How does a small protein get a grip on a surface made largely of loops, where greasy side chains lie among charged groups and exposed backbone? Covering the hydrocarbon is favorable, but every polar group stripped of water needs a new partner. That was the problem posed by this site on a DUF1311 domain-containing protein from Paracoccaceae.

The target sequence was: MRFSLAICLAVLPALPLQAASCGVDLAAVEARIAELEGRYSLILSDIGCDLPQLDAHQLMCTAAETPGDDLWRMGRLDDLAWVYAVENATGQEVDLINPPRDEAFIAARDACTDAACLCSVLTEHTNASLGGTSPYPQ

The starting design, a 70-residue minibinder, was: QQYYTEAGRKKAILNYLLNEYRKENGDPDDLDYEAVFAYIKRVLEEHGDPKYSTIEEEDIEDFLREEGIL

This is the structural model for those sequences.
Amino acid sequence: MRFSLAICLAVLPALPLQAASCGVDLAAVEARIAELEGRYSLILSDIGCDLPQLDAHQLMCTAAETPGDDLWRMGRLDDLAWVYAVENATGQEVDLINPPRDEAFIAARDACTDAACLCSVLTEHTNASLGGTSPYPQ
Amino acid sequence: QQYYTEAGRKKAILNYLLNEYRKENGDPDDLDYEAVFAYIKRVLEEHGDPKYSTIEEEDIEDFLREEGIL
């Protein structure tokens, strides 16, 4: 009588796929972030997540804590894209400590009350900033 | 890496400025507290930081203490 050692494969519950807010090509977004972060890594979001007051800020901060949500990475890319566009348009190095901000974009983003609005505003602004090097469809 | 808190943003900026000081001074083995503090304060005064965080002298002092620069 031989006792075979049965290896119990623990059936781990499959983690639910996290729904991405915008459904962009996240690998392409990450690749573009990596290209720009070499120069612009100090450029940080103006959104603070300690006690976010606006719906738009709460949505961005929730996305930052949600694995697989593309919304926060799209925000990161847009921050980098804008300063890249300013340097290209002016031919002058930006101030990395006090960088230029697009106030009209910030106002439009901060007026959003749902993820679909943020997806649209971020995509449009990044496409305008990066042009043909944007990872988004145009 | 993005920072989600005001304290994290301040630390990122202060760490960047400390590294700029090191580069400008030949990567010294020991850092003089007064020289580093004066450098950081001067650079922040020249650039300002009105929209995202206000870095006070106490924030610089706390950062340098955490870095072991006394």

Every structure and effect here was computed from a prediction of the interface, and none was measured. Each candidate made substitutions in the best binder so far, which I'll call the baseline.

## Candidate 1

For Gln2Gly/Lys51Pro, predicted binding weakened relative to the baseline. Both positions lay in binder loops. Gln2 had no steady partner, whereas Lys51 formed a salt bridge with the target's Glu103. The variant could not be placed reliably on the target, and this pair alone could not tell us which substitution was responsible.

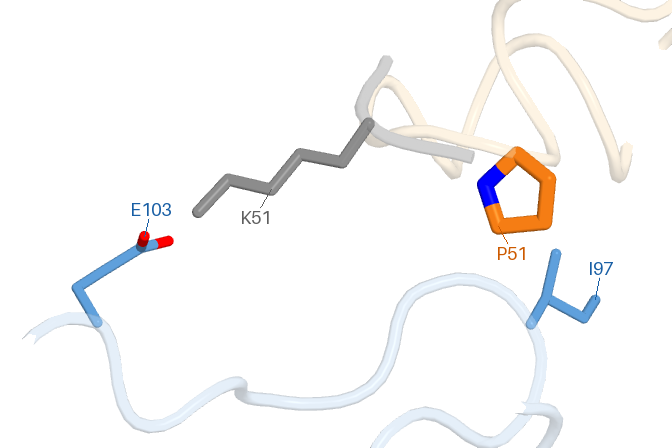
Lys51Pro is overlaid on the earlier pose near target Ile97 and Glu103, with the old side chain gray, the new one orange and target residues blue. The close-ups each come from a single predicted structure, whose polar contacts are dashed; the discussion ignores those that don't recur across predictions.

## Candidate 2

Next came Arg9Ile, which was predicted to reduce binding. From the binder's first helix, Arg9 had rested against target Leu44 and hydrogen-bonded to the backbone of target Ser45 and Ile47. No dependable pose emerged with isoleucine. Its side chain cannot donate hydrogen bonds, so it probably left that stretch of backbone without a partner.

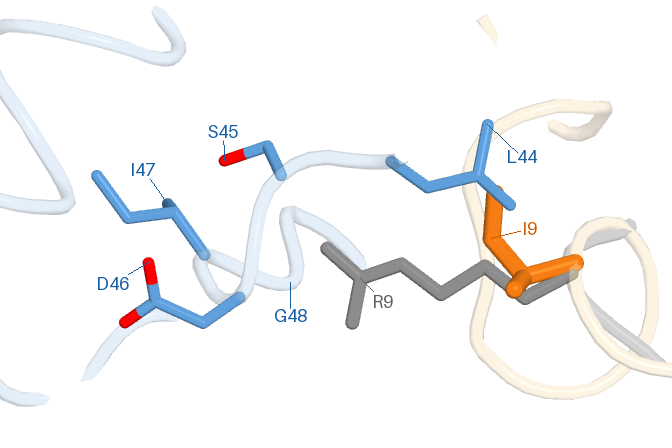
Arg9Ile is overlaid on the earlier pose beside target Leu44 through Gly48.

## Candidate 3

Applied to the baseline, Ile13Asn disfavored modelled binding. Ile13, also in the first helix, had only grazed target Leu42, and the variant's placement was uncertain. So light a contact hardly explains the loss, though a polar amide may have been a poor neighbor for the target's leucines.

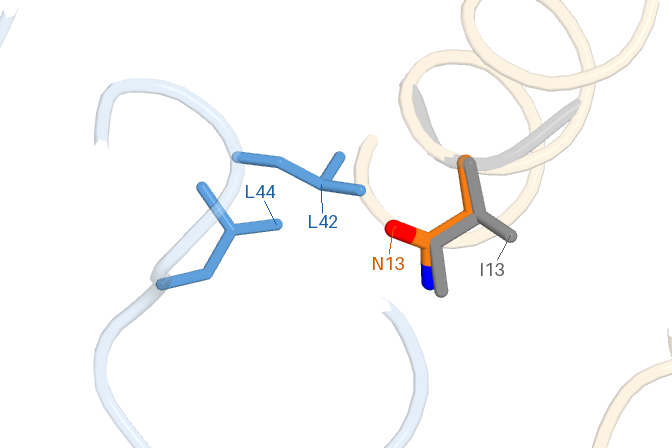
Ile13Asn is overlaid on the earlier pose near target Leu42 and Leu44.

## Candidate 4

With Lys51Pro alone, the prediction was weaker binding than the baseline. A pose with a salt bridge to target Glu103 gave way to no trustworthy pose, so the proline did harm even without Gln2Gly. Proline restricts the backbone and has no polar arm to reach the target, and either feature could have mattered.

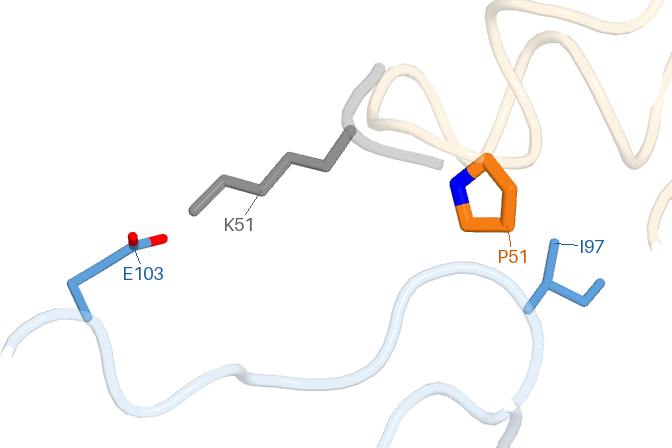
Lys51Pro is superimposed on the earlier pose with target Ile97 and Glu103.

## Candidate 5

Then came His47Asn, and computed binding fell. His47, in the binder's second helix, had hydrogen-bonded to target Asp95 and lain against both that residue and Ile97, with a backbone hydrogen bond to target Asn98 as well. The variant had no convincing pose. Asparagine can hydrogen-bond too, but it probably lacked the ring's reach and packing surface.

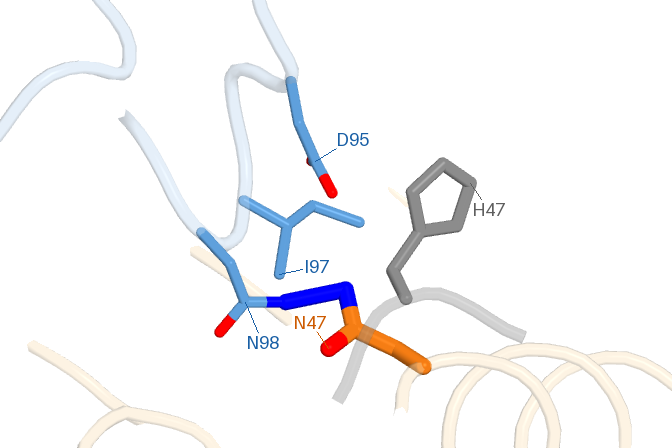
His47Asn is shown with target Asp95, Ile97 and Asn98.

## Candidate 6

Introduced into the baseline, Arg9Ser/Leu17Ile was predicted to disfavor binding. In the first helix, Arg9 had reached the target's backbone and Leu17 had leaned on target Ile97. The new contacts could not be assigned with confidence. Serine was plausibly too short to stand in for arginine, although the altered branching at position 17 may also have contributed.

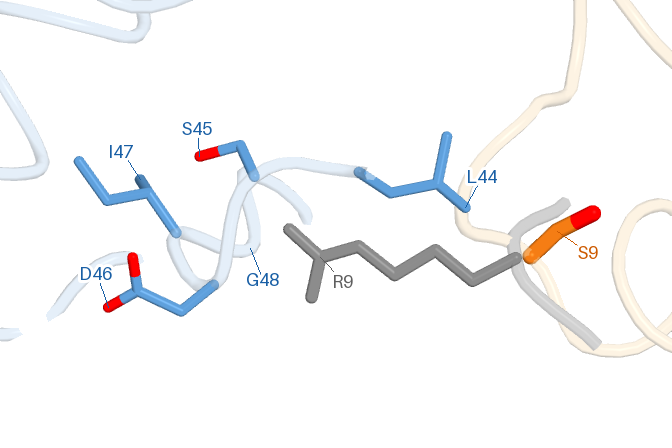
Arg9Ser is overlaid on the earlier pose beside target Leu44 through Gly48.

## Candidate 7

For Asp49Pro/Lys51Gln, predicted binding improved relative to the baseline. In this binder loop, Asp49 had lacked a steady contact, and Pro49 just brushed target Asn98. Gln51 gave up the salt bridge to target Glu103, but hydrogen-bonded to the backbone of target Pro99 and to target Arg101, against which it also rested.

The salt bridge was therefore replaceable. A neutral amide can both donate and accept hydrogen bonds, which may have suited a spot beside an arginine, while Pro49 may have steadied the loop. Neither was tested alone, and both went into the new baseline.

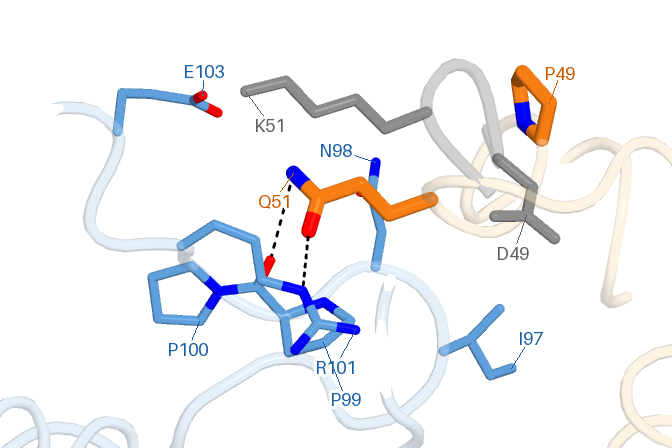
Asp49Pro/Lys51Gln is shown with target residues including Asn98, Pro99, Arg101 and Glu103.

## Candidate 8

With Tyr3Met/Arg9Asn, the prediction was a large reduction in binding. Tyr3, in the binder's opening loop, had shared target Leu44 with Arg9, which also hydrogen-bonded to the backbone of target Ile47. No reliable arrangement was found for the variant. Asparagine probably could not match arginine's reach, but that cost could not be separated from the loss of the aromatic ring.

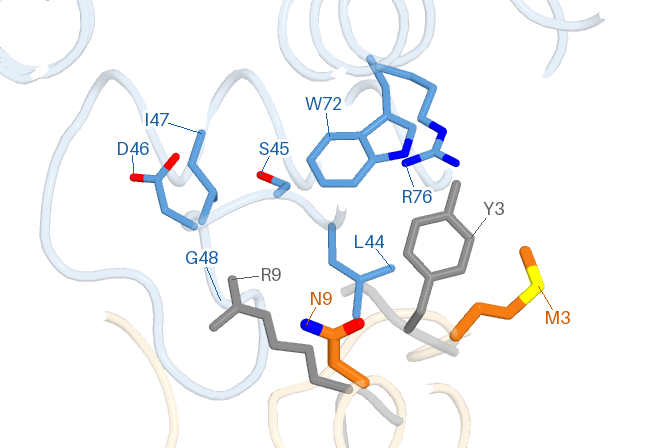
Tyr3Met/Arg9Asn is overlaid on the earlier pose with target Leu44 through Gly48, Trp72 and Arg76.

## Candidate 9

Applied to the baseline, Ile13Val/Leu17Asp disfavored computed binding. Along the first helix, Ile13 had sat against target Leu44 and Leu17 had skimmed target Ile97. The variant's pose was unresolved. Trimming one hydrophobic side chain and putting a charge in place of the other presumably made this face a poorer match for nonpolar partners.

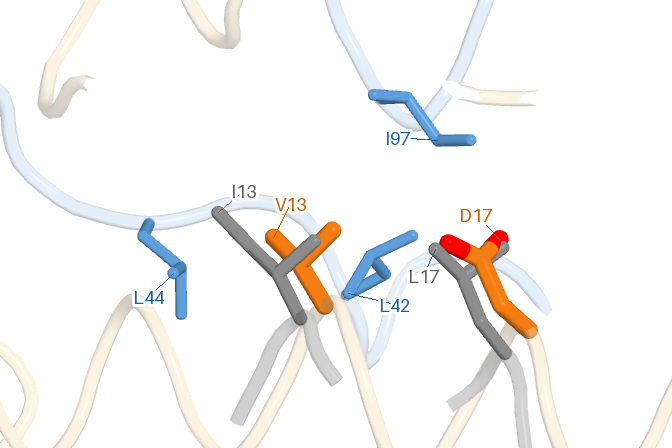
Ile13Val/Leu17Asp is shown with target Leu42, Leu44 and Ile97.

## Candidate 10

For Ala12Glu/Ser53Val, modelled binding was stronger than the baseline's. Ala12, in the first helix, had scarcely reached target Leu42 and Leu44, whereas Glu12 settled against Leu44, perhaps using the hydrocarbon part of its longer side chain. Nearby, binder Ile13 gained contact with target Leu42, and binder Tyr16 with target Ser41.

Loop position 53 had no steady target contact before or after. The visible gains thus lay along the helix, though an indirect effect of the valine remained possible. Both substitutions were carried forward.

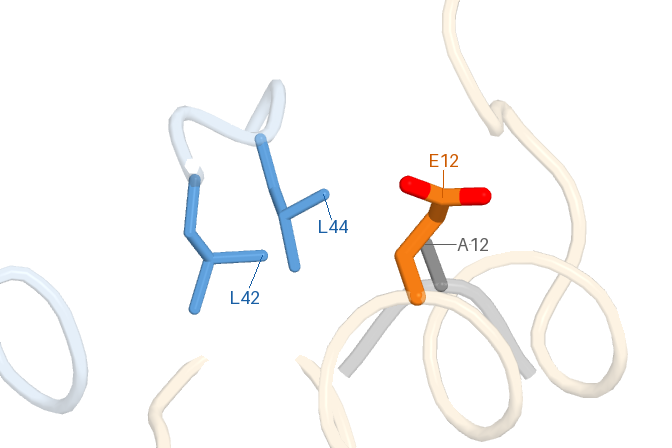
Ala12Glu is shown beside target Leu42 and Leu44.

## Candidate 11

Next was Tyr4Trp/Glu6Arg, predicted to reduce binding sharply. In the opening loop, Tyr4 had nestled against target Ser45, Cys49 and Ala64, its backbone hydrogen-bonded to that of Cys49. Trp4 instead met target Leu44 and bonded to the backbone of Ser45. In the first helix, Arg6 replaced a backbone hydrogen bond to target Asp50 with a salt bridge.

The pose shifted. Binder Tyr3 gained target Trp72, but binder Thr5, Arg9 and Glu12 all lost contacts. The bulkier ring, the reversed charge or both may have pulled the binder out of register, at a cost the new salt bridge did not repay.

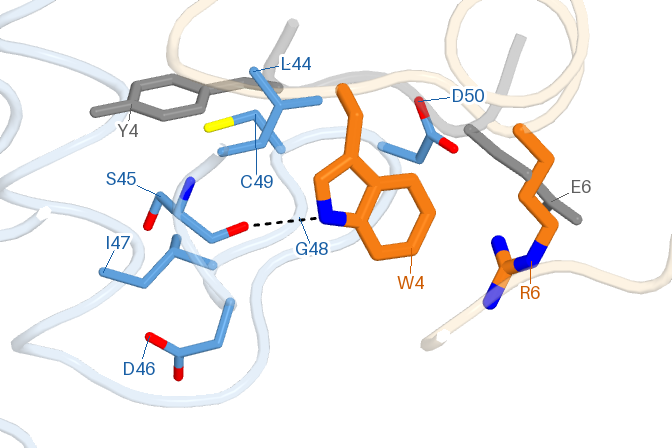
Tyr4Trp/Glu6Arg is shown along target Leu44 through Asp50.

## Candidate 12

Placed in the baseline, Arg9Leu was expected to disfavor binding. Leucine preserved the contact with target Leu44 but lost the hydrogen bond to the backbone of target Ile47, and binder Ile13 slipped off target Leu42. Together with the earlier replacements, this suggested that packing was not enough at position 9, which seemed to need both length and a hydrogen-bond donor.

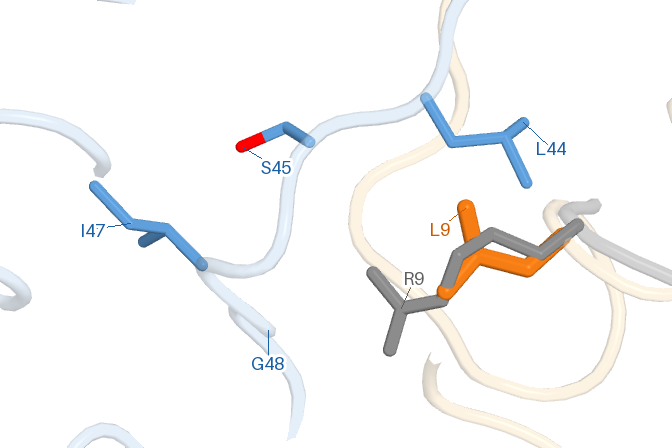
Arg9Leu is shown with target Leu44, Ser45, Ile47 and Gly48.

## Candidate 13

For Gln1Leu/Tyr52Arg, predicted binding weakened relative to the baseline. The binder's first residue merely traded a faint contact with target Trp72 for one with Ala64. Loop residue Tyr52 had spread across target Leu44, Ser45, Asp46 and Arg101, and Arg52 exchanged all that for a salt bridge with target Glu103.

Binder Tyr4 picked up target Trp72, but binder Ile13, Tyr16 and Leu17 each lost packing. Removing a ring that spanned separate target loops seemed the likelier cause, though it was not isolated.

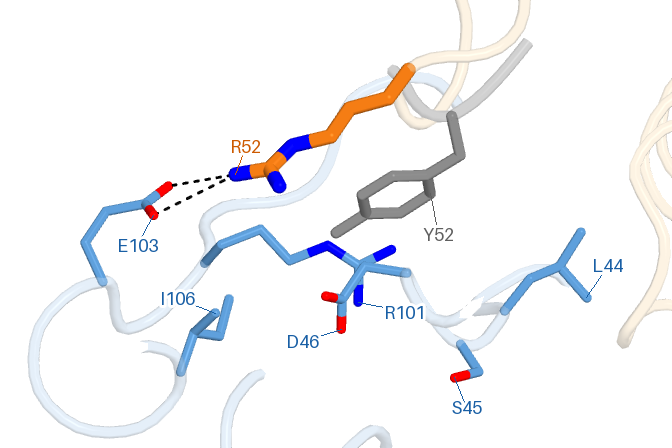
Tyr52Arg is shown with target Leu44, Ser45, Asp46, Arg101, Glu103 and Ile106.

## Candidate 14

Then came Tyr3Ala/Ile13Ala, and computed binding dropped steeply. Tyr3 had covered target Leu44, and Ile13 both Leu42 and Leu44. The alanines made only glancing contacts, Ala3 with Leu44 and Ala13 with Leu42. Elsewhere, binder Tyr4 swapped target Ser45 for Trp72, binder Thr5 and Tyr16 lost packing, and binder Pro49 gained a backbone hydrogen bond to target Asn98. Methyl groups were probably too small to cover the leucines, though each position's share was unknown.

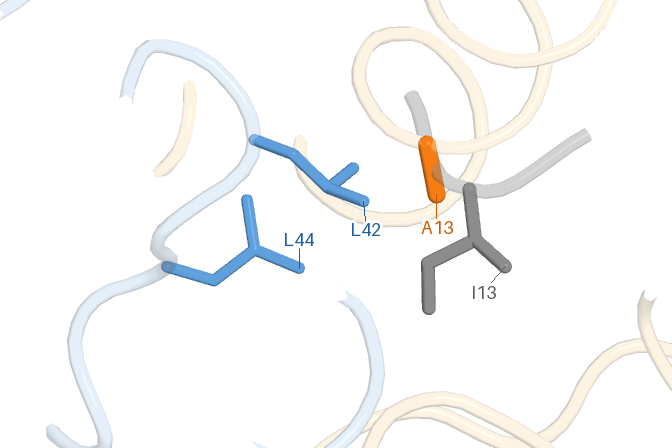
Ile13Ala is shown beside target Leu42 and Leu44.

## Candidate 15

Applied to the baseline, Pro50Leu strongly favored predicted binding. The loop proline had only grazed target Ile97, while leucine lay properly against it. A longer hydrophobic side chain suits an isoleucine partner, and releasing proline's constraint may also have let the binder settle differently.

Indeed, distant contacts changed. Binder Tyr3 gained target Arg76, and binder Tyr4 gained target Ile47 and Met60. Meanwhile, binder Arg9 and Glu12 lost their packing with target Leu44, as did binder His47 with target Asp95. The gain belonged to a single substitution, which joined the baseline.

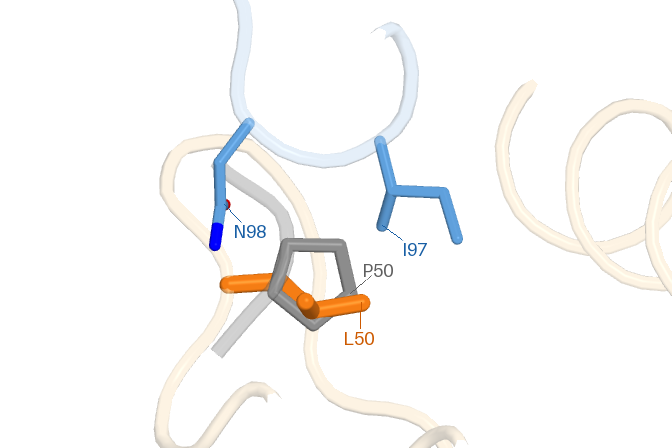
Pro50Leu is shown with target Ile97 and Asn98.

## Candidate 16

For Gln1Met/Glu12Ser, modelled binding was far weaker than the baseline's. At the binder's tip, Gln1 had by now come to rest on target Ala64 and Trp72, and methionine kept only Ala64. Helix position 12 touched lightly either way, on target Leu42 as glutamate and on Leu42 and Leu44 as serine.

Binder Tyr4, Thr5 and Tyr16 lost contacts, while binder Arg9, His47 and Pro49 gained some. These modest exchanges did not readily explain so large a decline.

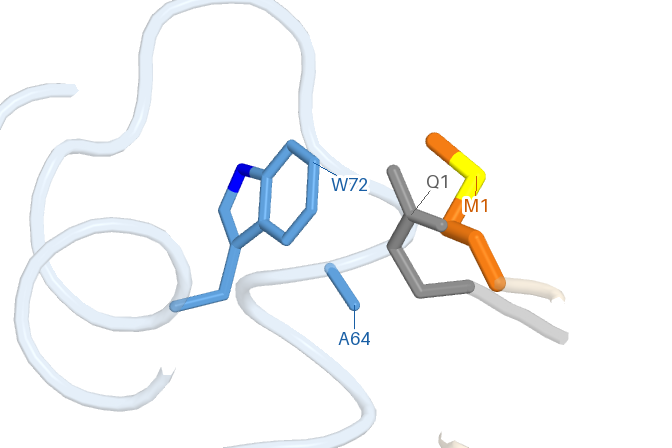
Gln1Met is shown with target Ala64 and Trp72.

## Candidate 17

With Tyr3Lys/Tyr4Phe, the prediction was greatly reduced binding. In the opening loop, Tyr3 had lain against target Arg76, whereas Lys3 only brushed target Trp72. Phe4 kept the backbone pairing with target Cys49 but lost tyrosine's packing against target Ser45, Ile47, Cys49, Met60 and Ala64. Binder Gln1, Ile13 and Tyr16 also lost contacts, though binder Glu12 regained target Leu44.

Lysine may have been unwelcome near an arginine, or the hydroxyl of Tyr4 may have helped seat its ring. The pair could not distinguish these ideas.

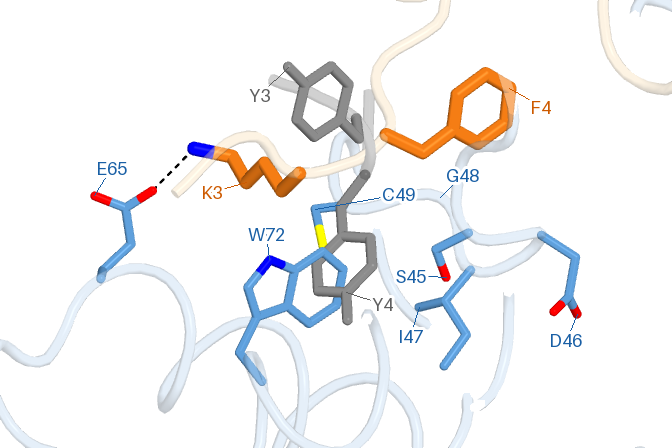
Tyr3Lys/Tyr4Phe is shown with target Ser45 through Cys49, Glu65 and Trp72.

## What the predictions favored

The best design was candidate 15, which carried Ala12Glu/Asp49Pro/Pro50Leu/Lys51Gln/Ser53Val. It had a confidently modelled interface and was predicted to bind far better than the start.

Its sequence was: QQYYTEAGRKKEILNYLLNEYRKENGDPDDLDYEAVFAYIKRVLEEHGPLQYVTIEEEDIEDFLREEGIL

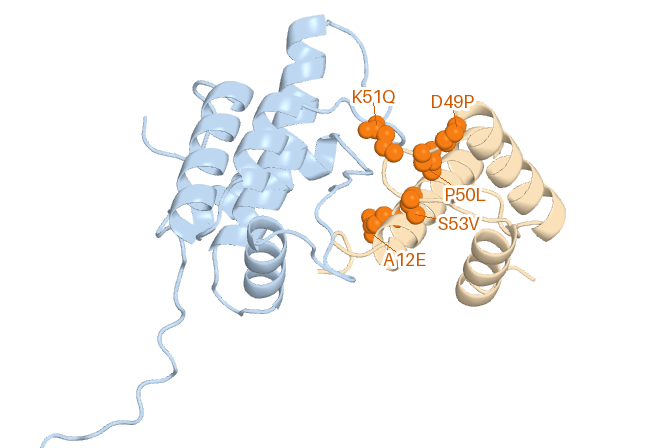
The whole final complex is shown with the target pale blue, the binder pale orange and the side chains that differ from the start as orange spheres.

So what did this target want? In the binder's opening loop, the predictions favored Tyr4, with its backbone paired to target Cys49 and its ring reaching target Ile47, Met60 and Ala64. Binder Gln1 and Tyr3 extended that contact to target Trp72 and Arg76. Every candidate that altered these binder positions fared worse, although none changed one alone.

Along the first helix, they favored the long hydrogen-bond donor Arg9 for the target's exposed backbone, and hydrophobic bulk at Ile13 for target Leu42 and Leu44, with binder Tyr16 and Leu17 continuing the surface to target Ile97. Further along the binder, they favored the His47 ring beside target Asp95, a neutral amide at 51 for target Pro99 and Arg101, and an aromatic ring at 52 bridging the target's loops. The clearest single gain came from placing leucine at 50 against target Ile97.

The things to avoid, by these predictions, were proline at 51, a shorter or purely greasy side chain at 9, small or polar residues at 13, and trading broad aromatic packing for a salt bridge.